Client: My target is a YubB ferredoxin-like domain-containing protein from Alphaproteobacteria: MGYRSDVGIIVAFKTREDMEKVIATYKMNPDVQRLDLFAEWSIYHREKSPPQDWGKNELCEVFFLQYKNTDVKWYDEHADVQGIRHLTQVANNFGEEQGMYHAWKELNVGEDGAIHQDEGSWEGGNNTFELSNFCDSMLEVSHPEIQFGTEYSGNMDIIGEIPNGEKEKVDG

The starting binder is a nanobody: QVQLVESGGGLVQPRGSLRLSCAASGFTLSLFFISWYRQAPGKEREMVSTILSIGDFTNYSDSVKGRFTISRDNAKNTVYLHMNSLKPEDTAVYYCNAFVGPGAPWGQGTQVTVSS

The predicted pose of the binder on its target:
Amino acid sequence: MGYRSDVGIIVAFKTREDMEKVIATYKMNPDVQRLDLFAEWSIYHREKSPPQDWGKNELCEVFFLQYKNTDVKWYDEHADVQGIRHLTQVANNFGEEQGMYHAWKELNVGEDGAIHQDEGSWEGGNNTFELSNFCDSMLEVSHPEIQFGTEYSGNMDIIGEIPNGEKEKVDG
Amino acid sequence: QVQLVESGGGLVQPRGSLRLSCAASGFTLSLFFISWYRQAPGKEREMVSTILSIGDFTNYSDSVKGRFTISRDNAKNTVYLHMNSLKPEDTAVYYCNAFVGPGAPWGQGTQVTVSS
């Protein structure tokens, strides 16, 4: 019982170092640890490619985190929801305090088709939008479903997954 | 293949000090950020410190901030946890892990026991 949603979140950075700072800060949060929430995130890297046709095929390097969940009770007052979203607030804080380049996007699609979208970024004062455009390209609504760019085979020619060791919680 | 080995634990009196080591085999530690965790009997494993793969960024849980210091020696392919002002509540098995990168399994850990 209860209202259910599909949820997608992308959080993107220009460098591995910036992504790692955000991850390290996120993982220190007591609720994130208690609820094992970092294990819910997948980690990816899109390599920079050289231009092949005078900028037409030029791709910037991106390191990003992806959250995907389907048919879940996504209620703002629940600690797991707040803890998942906390990653975006950690990125926002680094942007505000240190000028860290980042962008993020959240999409929610309810069981009745209702769509909610939220986003944030810091990309310098002067108009690159590379990370915001990346997030938009990798997380879209195609009624009534969320489309994840990591699920397109063509994208995965240039996107590799960085293993998240927290997902492999087996007896050692 | 890919493996992390913890060492340096032992029995120590309150307010004592220890240095734990996290040595990597099968991969280069400097390419990954490393975290220290601890697990006391009957409790869940908790992260206590993290050091990034590059640069000087470090982070600590509130329970150990100011008392523990994480550091890296790339020439020895090793990360350290320097523990000072130890308390009985620091008693635990300590583990290191590289959770953005090679996906190394948890090691056996190293026991730290702080007794009065």

Where does it sit?

Consultant: Mainly along the target helix spanning R16 to M28. The binder's CDR2 meets target E20, K21, A24 and F94, while CDR3 reaches target I23, K27, F38 and I43. Numbering is sequential along each chain, with no antibody scheme. Every structure here, and every gain, loss or tie, is computed rather than measured.

Client: Which binds more strongly, D56S/F99L/P102R written as the variant D56->S/F99->L/P102->R, or the start?

Consultant: The start, our first reference, is predicted to. Binder F99 lies against target I23, K27 and F38, whereas binder D56 and P102 make no lasting contact. The variant has no reliable pose, so the cause is unclear.

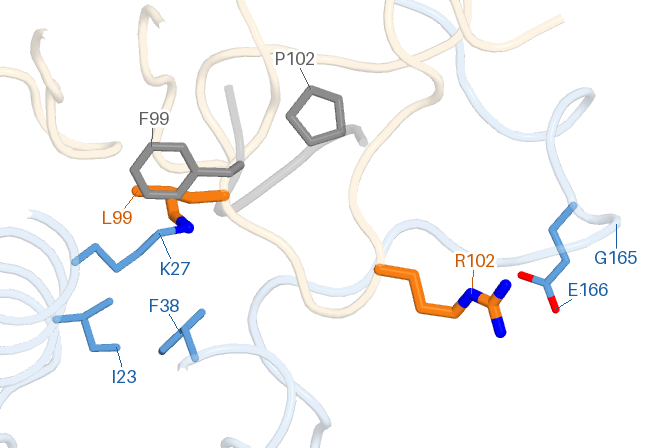
F99->L/P102->R near target I23, K27 and F38, with old side chains gray, new ones orange and target residues blue. The close-ups each come from a single predicted structure, whose polar contacts are dashed; the text counts only contacts that most of the models share.

Client: Does S53->Y bind more tightly?

Consultant: No, predicted binding is weaker. Binder S53 hydrogen-bonds to target E20 through both backbone and side chain. Tyrosine may be too bulky for that arrangement, though its placement is uncertain.

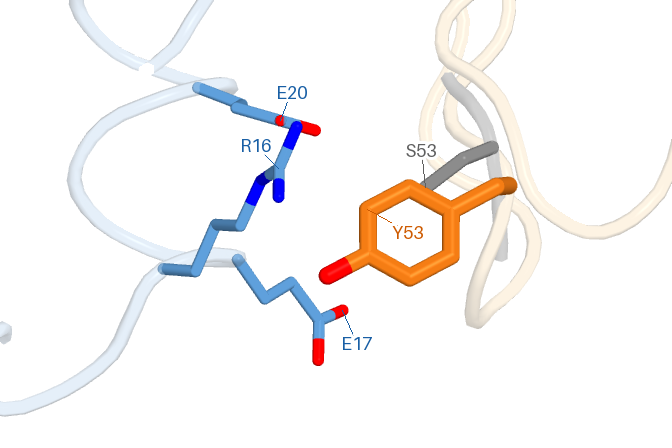
S53->Y near target R16, E17 and E20.

Client: What does F99->L/G101->S/G103->N do?

Consultant: Modelled binding weakens. The binder loses the F99 ring and two CDR3 glycines that only graze the target. Replacing glycines can restrict a loop, but no dependable pose emerges to show that.

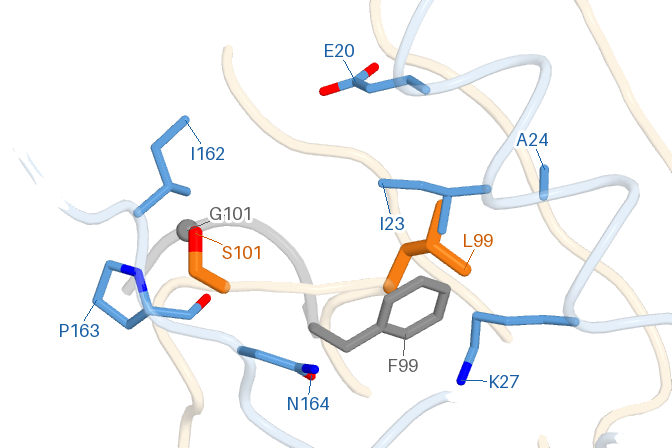
F99->L/G101->S laid onto the earlier pose, near target I23, K27 and I162.

Client: Does F33->A/F99->L/P102->R improve affinity?

Consultant: Yes, predicted affinity improves greatly, and this becomes the reference. Binder F33 rested on target E20 and I23; alanine just brushes E20. The binder shifts, setting its L99 against target E20, I23 and A24, while its R102 grazes target G160. Binder F27 gains target I162, and binder N59 hydrogen-bonds to the backbone of target A24. The other two mutations lost alongside D56->S, so removing the ring at 33 may permit the new fit, though no variant isolates it.

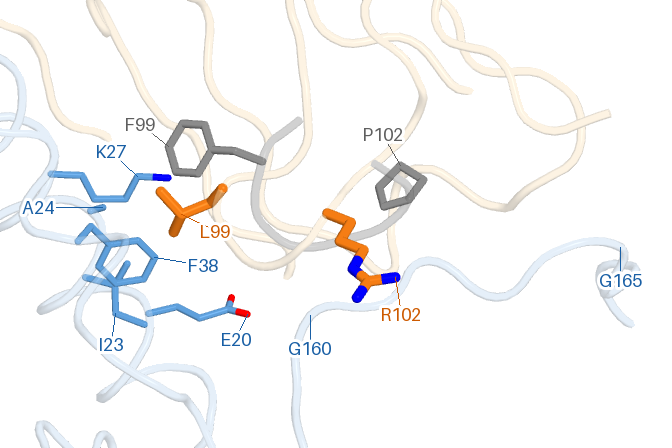
F99->L/P102->R near target I23, A24, K27 and G160.

Client: Is A33->V worse than this reference?

Consultant: Yes, it is predicted to be far worse. Alanine hardly reaches target E20, and with valine the binder cannot be placed confidently. A branched side chain may crowd this spot.

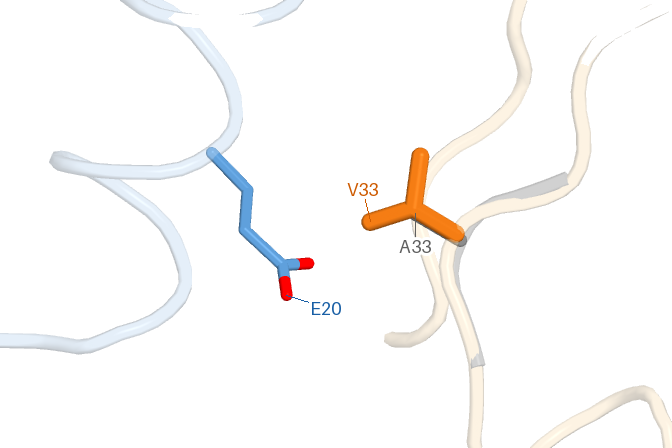
A33->V laid onto the earlier pose, beside target E20.

Client: Would you keep L52->I or drop it?

Consultant: Keep it as the new reference; computed binding improves. Both side chains lie on target E20 and K21, but binder S53 regains hydrogen bonding to that glutamate and binder V100 gains target F38, while binder V2 leaves target N164. Branching nearer the backbone may seat CDR2 better.

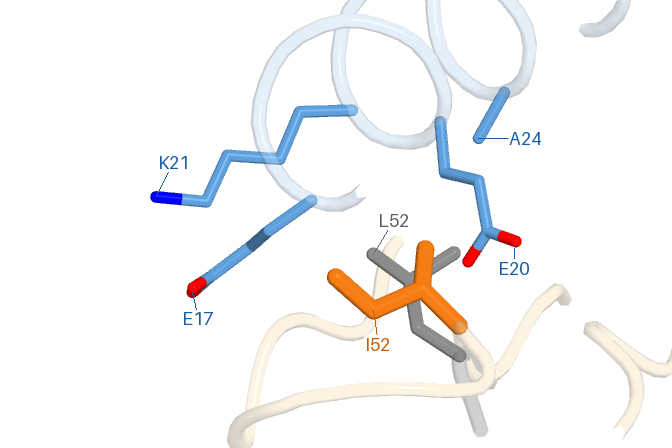
L52->I near target E20 and K21.

Client: How does R102->L rank against the reference?

Consultant: They look equivalent in the predictions, so arginine stays. In the reference it forms a salt bridge with target E161, whereas leucine only skims target G160. That bridge apparently adds little.

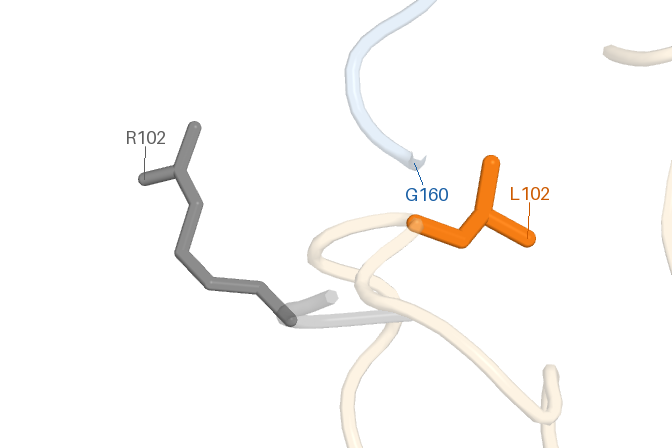
R102->L near target G160, with the old binder laid onto the new pose.

Client: Does A104->L tighten binding?

Consultant: No, expected binding is essentially unchanged, and alanine stays. It lightly touches target I162, while leucine finds no steady partner, suggesting a peripheral position.

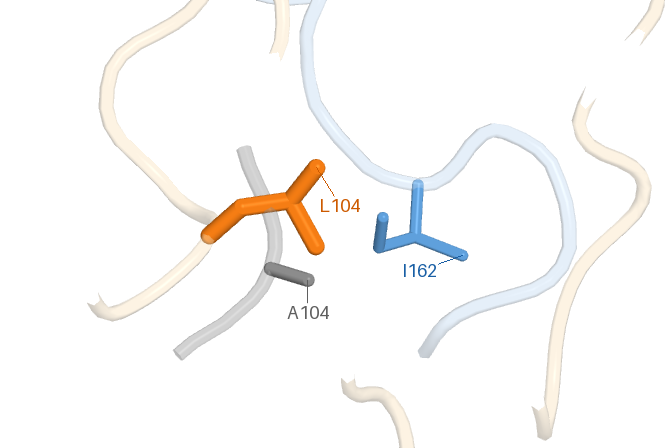
A104->L near target I162.

Client: What follows from L31->K/A33->V/R102->H?

Consultant: Predicted binding becomes much weaker. Binder K31 preserves the backbone hydrogen bond to target R16, but binder H102 loses the salt bridge. Valine now presses on target E20, and binder N59 and L99 lose target A24. Since A33->V also lost alone, crowding there is a plausible cause.

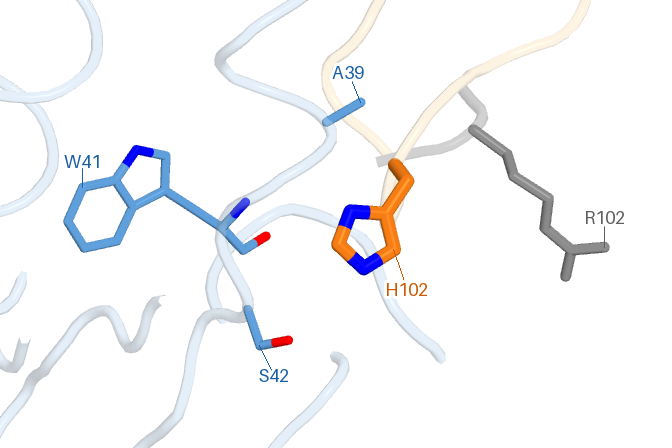
R102->H near target A39, W41 and S42, with the old binder laid onto the new pose.

Client: Can you tell me whether F57->I improves affinity?

Consultant: No, computed affinity drops sharply. Binder F57 lies against target K21 and F94, where a flat ring suits lysine's hydrocarbon stretch and an aromatic neighbor. Isoleucine yields no trustworthy pose, so hydrophobicity alone seems insufficient.

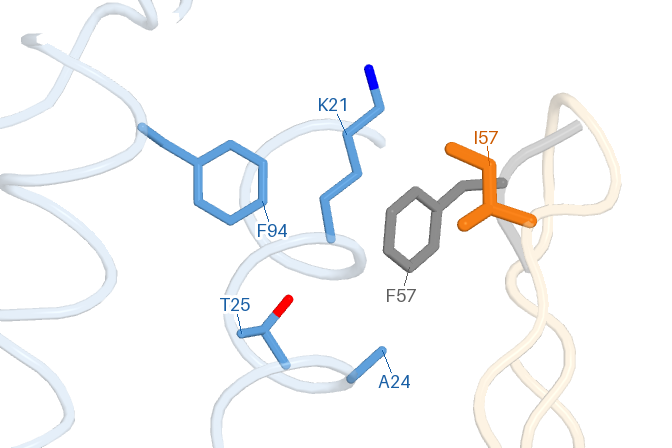
F57->I near target K21 and F94.

Client: Is I54->H/L99->V/R102->K worse than the reference?

Consultant: Yes, it is modelled as worse. Histidine loosens the contact binder I54 had with target E17. The shorter valine keeps target K27 but loses target I23 and A24, and lysine pairs with target E168 instead of E161. Lost packing may explain it, but the mutations cannot be separated.

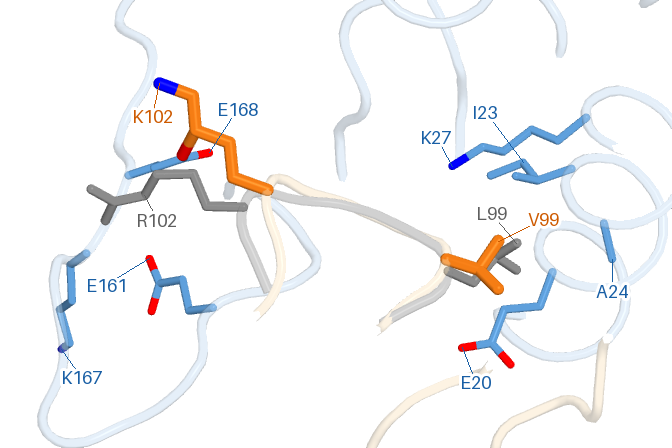
L99->V/R102->K near target I23, K27, E161 and E168.

Client: Keep or drop F32->T/L99->Q/R102->E?

Consultant: Drop it; predicted binding suffers badly. Binder F32 covered target G160, E161 and I162, which threonine no longer holds. Polar glutamine retains only target K27, and glutamate cannot form arginine's salt bridge. The pose shifts, plausibly because packing is lost on two patches.

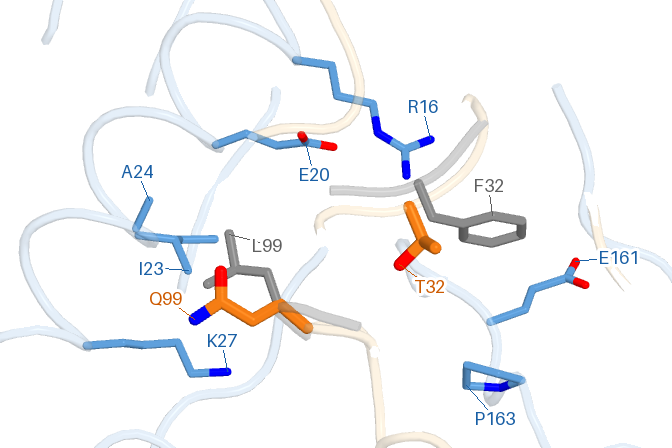
L99->Q/F32->T near target I23, A24, K27 and E161.

Client: Which is stronger, T50->F/F57->T/N59->W or the reference?

Consultant: The reference, by a wide predicted margin. Binder T50 and N59 both sit against target A24, where large rings may not fit, and the F57 ring is also gone. Without a credible pose, these remain inferences.

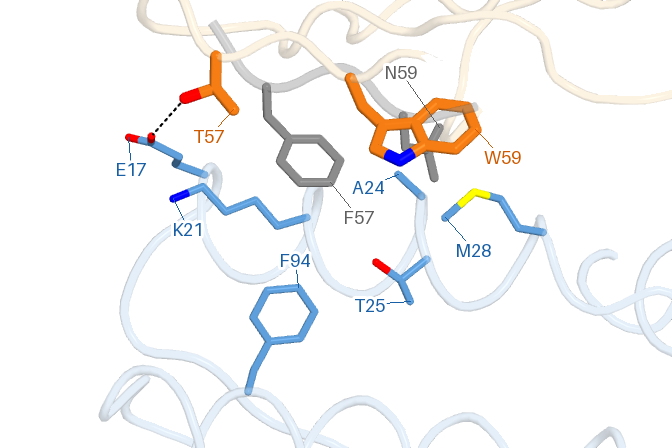
F57->T/N59->W near target K21, A24, M28 and F94.

Client: Does I52->G/S53->N/R102->L bind more tightly?

Consultant: No, modelled binding is far weaker, and the pose is unresolved. Glycine removes the side chain lying on target E20 and K21, and asparagine may disrupt serine's hydrogen bonds. R102->L was neutral alone, which points toward the CDR2 pair.

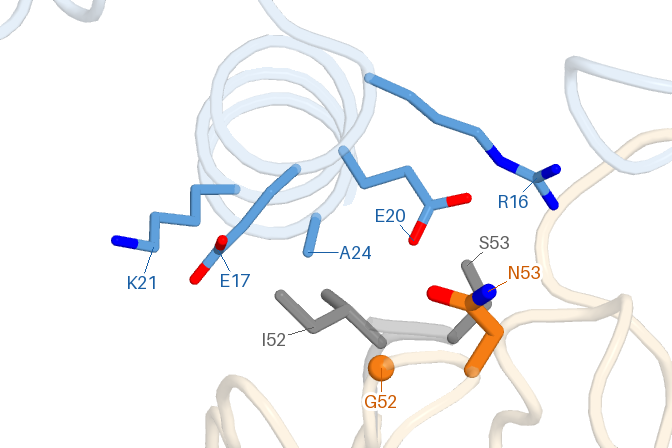
S53->N/I52->G laid onto the earlier pose, near target E20 and K21.

Client: What consequence does I52->T have?

Consultant: Essentially none for predicted binding, so isoleucine stays. Threonine keeps the packing on target E20 and K21, and binder D56 gains a salt bridge to that lysine. Threonine and isoleucine both branch at the beta carbon, so shape may matter more than hydrophobicity here.

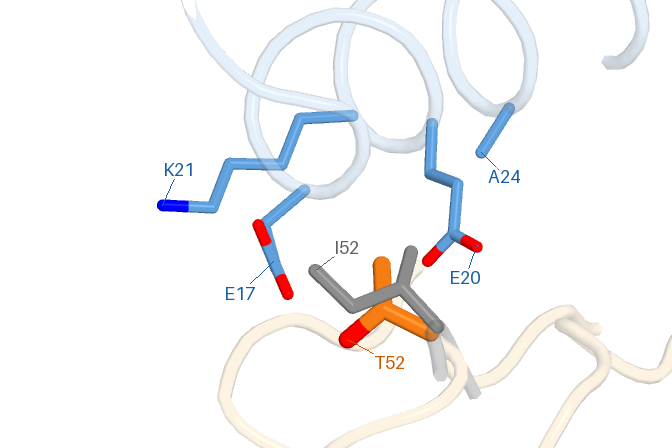
I52->T near target E20 and K21.

Client: Which design comes out best?

Consultant: The one carrying F33->A/L52->I/F99->L/P102->R, predicted to bind far better than the start: QVQLVESGGGLVQPRGSLRLSCAASGFTLSLFAISWYRQAPGKEREMVSTIISIGDFTNYSDSVKGRFTISRDNAKNTVYLHMNSLKPEDTAVYYCNALVGRGAPWGQGTQVTVSS

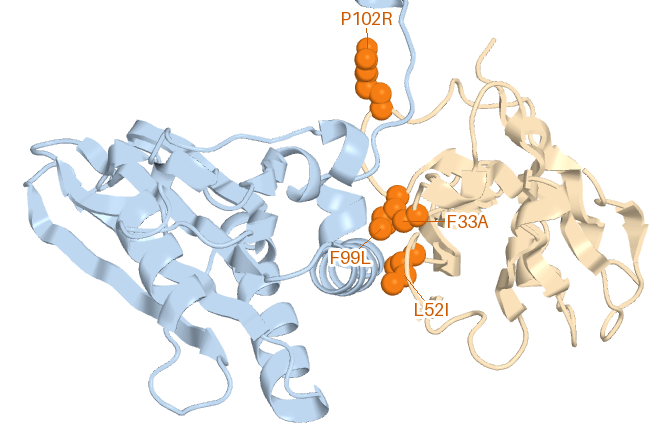
The final complex, with the target pale blue, the binder pale orange and side chains that differ from the start as orange spheres.

Client: What does this target want from a binder?

Consultant: The predictions favor a close fit along its helix. In CDR2, that means isoleucine or threonine at 52, serine at 53 bonding to target E20, and phenylalanine at 57 against target K21 and F94. In CDR1, they favor a small alanine at 33.

With less certainty, because the mutations came in groups, they favor leucine at 99 across target I23, A24 and K27, a ring at 32 over target G160 to I162, and compact residues at 50 and 59 beside target A24. Binder positions 102 and 104 tolerate leucine without gaining from it. The predictions argue against valine at 33, tyrosine at 53 and giving up the ring at 57.